# A nanobody against the helix and strand of a response regulator domain

Charged side chains are costly to take out of water, while nonpolar ones favor burial, and a binder at this site had to accommodate both. The target was a response regulatory domain-containing protein from Methylobacteriaceae. All structures and outcomes here were computed, and none was tested by experiment.

Target sequence: MPRRQILVVEDNYLLLEMLTALCQRNGIAVVSVSSGEAAVAAIRQAGTAAGGAFALLLTDINLPGLIDGWSVAQAFRTLNPDRPVIYASTSGCNDRRAVPDSVFLAKPFRIQDVVDLATSMMRDPEADPPVLRAAI

Starting nanobody: QVQLVETGGGLVQPGGSLKLSCAASGSVSSIYFMGWYRQAPGKQRELVATMTRRGSTYSEDSVKGRFTISRDNAKNTVYLQMNSLKPEDTAVYYCNAVLLYSENGFYWGQGTQVTVSS

Numbering runs sequentially along each chain, without an antibody scheme. The nanobody's framework faced target D113, D116 and R123 on a helix, while CDR3 lay along the target strand around F104.

## The helix face and its flanks

The first candidate combined F33→Y in CDR1 with F106→R in CDR3. F33 had rested on target S120 and M121, and F106 on target D113, D116 and L117. The pair was predicted to impair binding severely. No reliable pose emerged; despite the nearby aspartates, these positions may have needed nonpolar side chains.

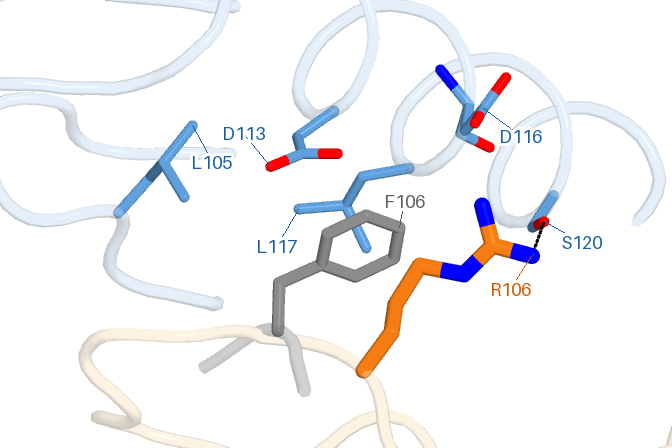
Binder F106→R near target D113, D116 and L117, with the old side chain gray, the new one orange and target residues blue. Each close-up shows one of several predicted models, with close polar atoms joined by dashes; the text follows the consensus of the predictions, so the two can differ.

F33→S came next, with R54→K in CDR2, where the arginine had formed a salt bridge with target E126. This candidate came out far behind in the prediction. Its placement was uncertain, but lysine retained the charge, making the loss of the ring a plausible cause.

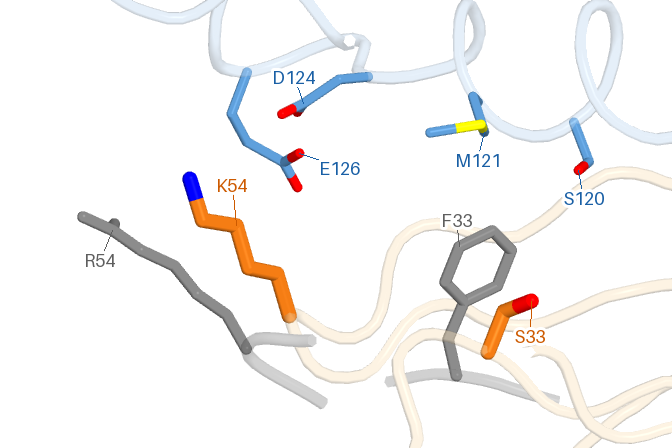
Binder F33→S and R54→K near target S120, M121 and E126.

## CDR3 along the strand

L100→A and E103→D shortened CDR3 side chains that had touched target D101 and G92, respectively. Together they were predicted to destabilize the complex greatly. The model found no convincing arrangement, perhaps because alanine buried too little surface.

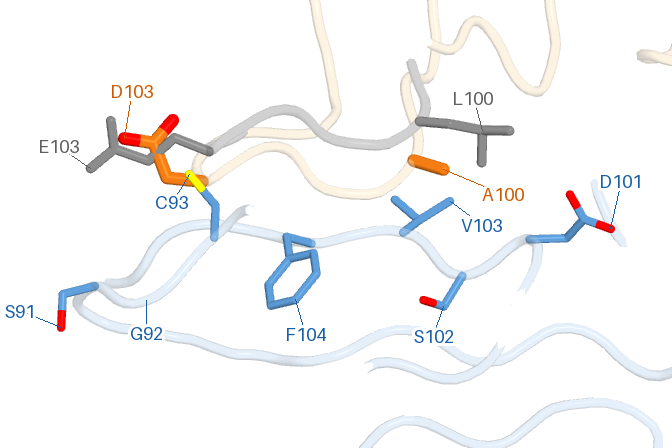
Binder L100→A and E103→D near target D101 and G92.

Another candidate carried Y101→D, E103→P and F106→L. Y101 had only grazed target C93, D95 and D101, while E103 lay against target G92 and F106 against the helix. The trio was predicted to improve binding and became the working design.

The pose shifted. Binder D101 hydrogen-bonded to the backbone of target D101 and S102, L106 packed against target L105 and D113, and P103 made little contact. The new bonds may have outweighed repulsion between the two D101 carboxylates, although no mutation was tested alone.

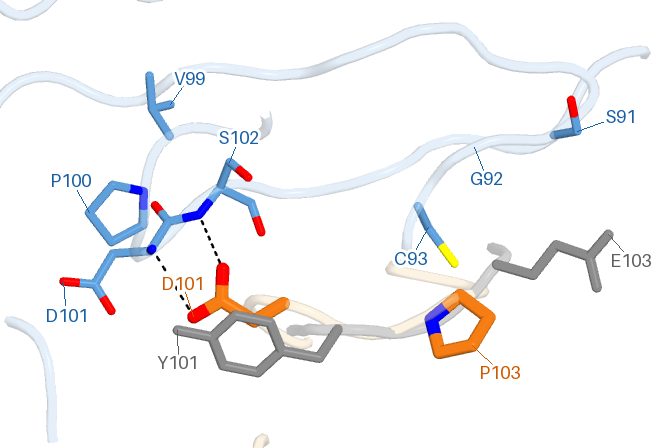
Binder Y101→D and E103→P near target G92, C93, D101 and S102.

D101→E then lengthened that backbone-binding aspartate, while Y58→E replaced a CDR2 tyrosine that had packed against and hydrogen-bonded to target R123. In the prediction, this candidate came out behind. E58 touched R123 without forming a salt bridge, and E101 merely brushed target C93. Both positions had lost hydrogen bonds, suggesting that geometry mattered more than charge.

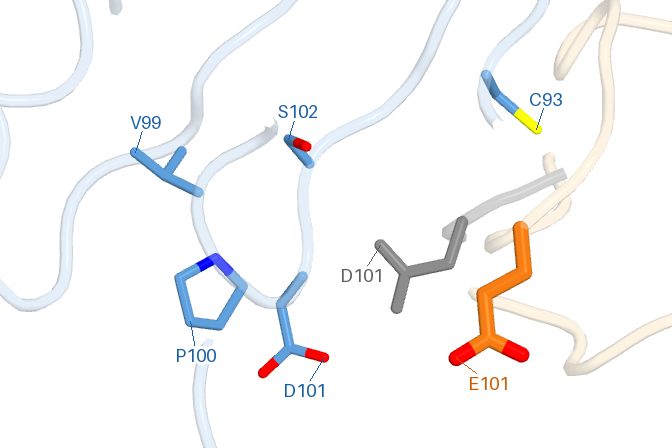
Binder D101→E near target C93, D101 and S102.

## The aromatic and aliphatic contacts of the three loops

F33→V and L100→S reduced the side chains covering target S120 and M121, and target D101, respectively. Binding was predicted to be impaired. V33 scarcely reached S120; S100 still touched target D101, but neighboring binder D101 lost a hydrogen bond. Looser packing was a likely explanation.

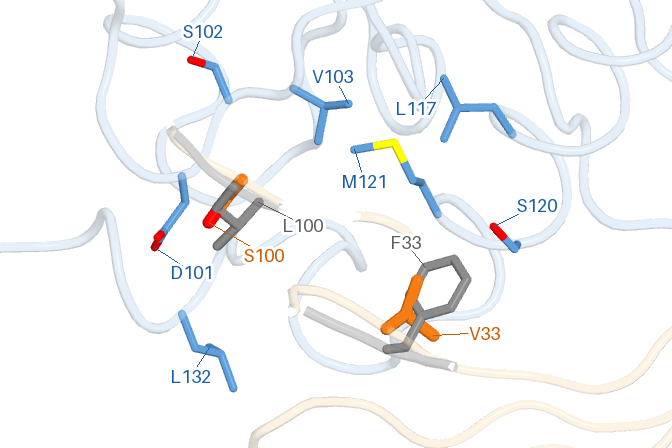
Binder F33→V and L100→S near target S120, M121 and D101.

R54→K returned alongside Y58→W. In this working design R54 had no persistent partner, whereas Y58 held target R123. The mutations were predicted to destabilize the complex. Tryptophan packed on R123 without the tyrosine's hydrogen bond, and the salt bridge from binder E60 to R123 disappeared, as did the hydrogen bonds of binder Q44. These losses probably mattered more than K54, which also lacked a partner.

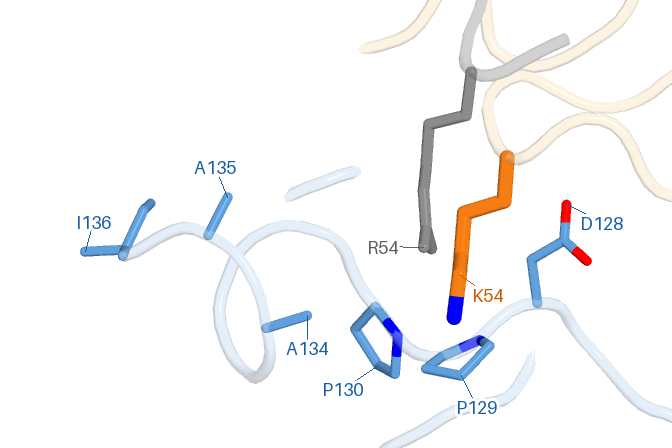
Binder R54→K with target residues D128, P129, P130 and A134 to I136.

R54→L changed the same unpartnered arginine, and L100→I altered the leucine on target D101. The prediction placed this candidate behind the working design. L54 found no steady contact and I100 kept the leucine's, but binder D101 again lost a hydrogen bond. Branching close to the backbone may have disturbed the loop.

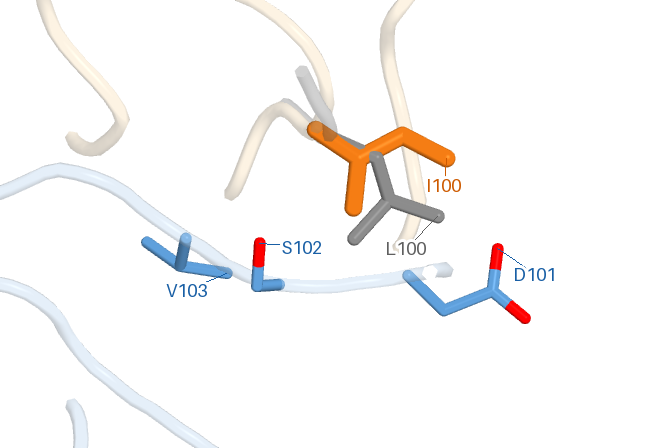
Binder L100→I near target D101, S102 and V103.

Y32→N in CDR1 and R53→F in CDR2 replaced a tyrosine that skimmed target M121 and an arginine then without a stable contact. A large impairment of binding was predicted. No trustworthy pose resulted, and the sparse earlier contacts did not explain why.

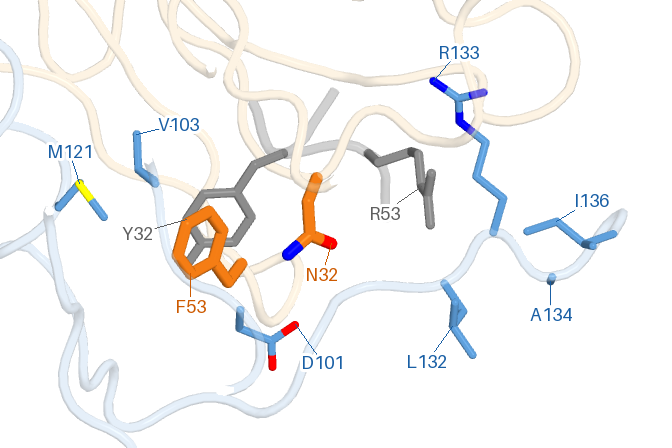
Binder Y32→N and R53→F near target D101, V103 and M121.

Y32→M changed that lightly engaged tyrosine again, now with L106→W at the leucine touching target L105 and D113. This combination fell far behind in the prediction. The nanobody could not be placed reliably; tryptophan may have been too bulky between strand and helix, though losing Y32 could also have contributed.

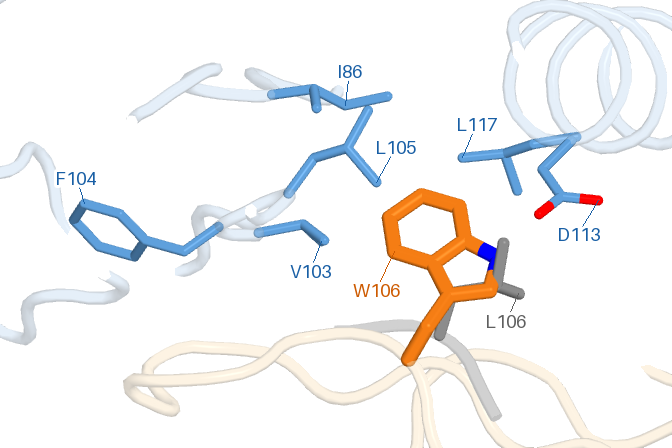
Binder L106→W near target L105, D113 and L117.

V28→T altered a CDR1 residue with no lasting target contact, and L100→F enlarged the leucine on target D101. The pair was predicted to stabilize the complex, and both mutations entered the working design. T28 remained unengaged, whereas F100 reached target V103 and M121 as well as D101. That wider nonpolar contact was the likelier source of the gain.

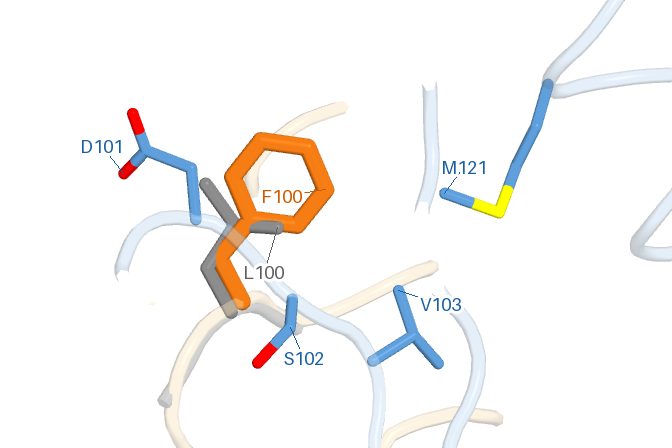
Binder L100→F near target D101, V103 and M121.

## The end of the helix and the strand edge

Y32→I, S56→D and Y58→G removed three hydroxyl groups, which in the updated design had hydrogen-bonded to target D124, E126 and R123, respectively. The complex was predicted to be strongly destabilized. No dependable pose remained, plausibly because two rings were lost and a negative charge was placed beside target E126.

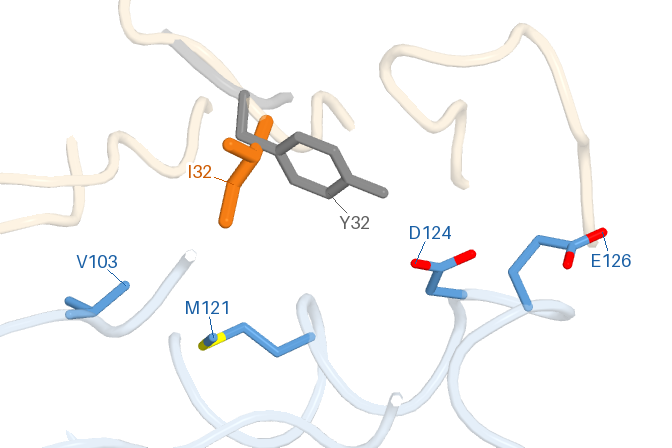
Binder Y32→I near target M121, D124 and E126.

T50→Y enlarged a CDR2 residue that just reached target S120, and G105→R replaced the CDR3 glycine whose backbone paired with target F104. This candidate came out well behind in the prediction. Its pose was unresolved; either large side chain could have crowded the interface, and arginine may have disrupted the backbone pairing.

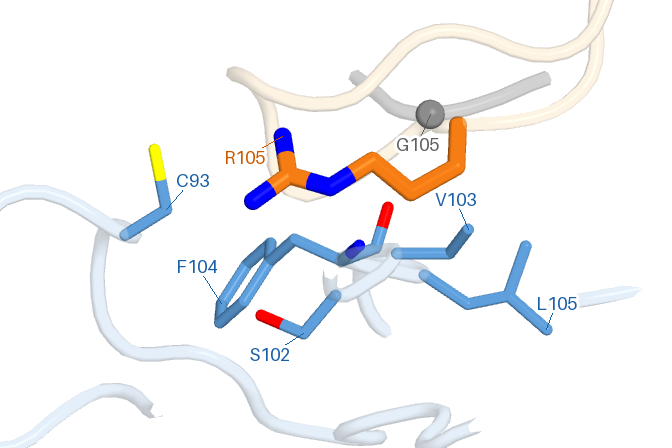
Binder G105→R, laid onto the earlier design's pose, near target V103, F104 and L105.

F33→L accompanied S56→I. The phenylalanine had covered target S120 and M121, and the serine had hydrogen-bonded to target E126. Predicted binding improved, so both mutations were carried forward.

L33 retained S120, and I56 packed against target P125 and E126. Binder Y32, T50 and T52 gained packing on target M121, S120 and D124, respectively. Leucine may have let its neighbors settle closer, while isoleucine offered a nonpolar partner for the proline ring.

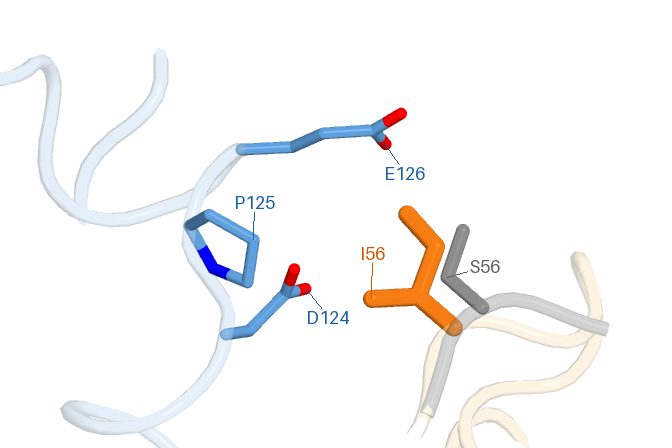
Binder S56→I near target D124, P125 and E126.

L33→P, R54→L and Y58→E replaced the leucine on target S120, the arginine again paired with target E126, and the tyrosine on target R123. They were predicted to impair binding sharply. No credible pose was obtained. Proline could have distorted CDR1, and the other mutations removed established polar contacts.

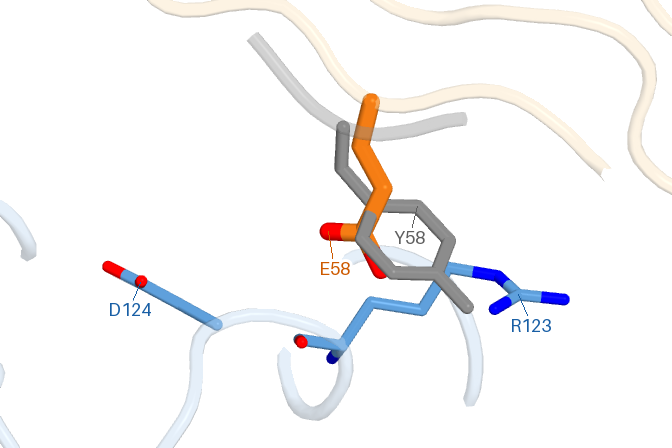
Binder Y58→E near target R123 and D124.

## The interface as a whole

The best design carried V28→T, F33→L, S56→I, L100→F, Y101→D, E103→P and F106→L. It came out far ahead of the starting nanobody in the prediction, with a confidently modelled interface.

Final nanobody: QVQLVETGGGLVQPGGSLKLSCAASGSTSSIYLMGWYRQAPGKQRELVATMTRRGITYSEDSVKGRFTISRDNAKNTVYLQMNSLKPEDTAVYYCNAVLFDSPNGLYWGQGTQVTVSS

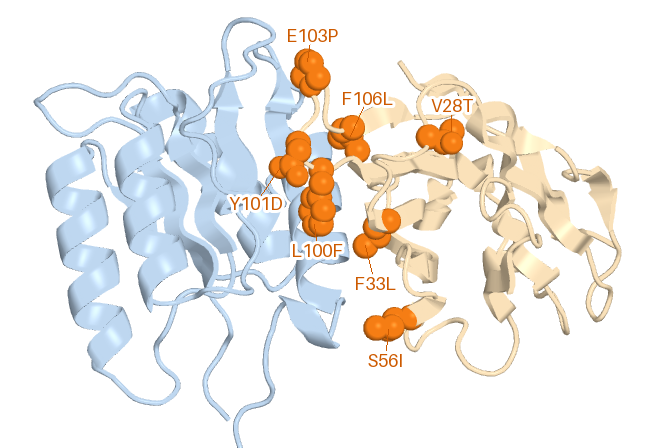
The final complex, with the target pale blue, the binder pale orange and side chains differing from the start as orange spheres.

Along the target strand and adjoining loop, the predictions favored an aromatic binder residue at 100 against V103, a short aspartate at 101 for backbone hydrogen bonds, glycine at 105 opposite F104, and leucine at 106 against L105. Further along, they favored leucine at 33 over target S120 and isoleucine at 56 against target P125.

Polar support came from binder Y32 on target D124, R54 on target E126, and Y58 and E60 on target R123. Framework Y37, Q44, R45 and W108, never varied, engaged target Q112, D113 and D116.

Because mutations always came in groups, individual preferences remained inferences. With that limit, the predictions argued against replacing binder Y32 or Y58, placing small or polar residues at 33, shrinking 100, lengthening the aspartate at 101, or putting bulkier side chains at 50, 105 and 106.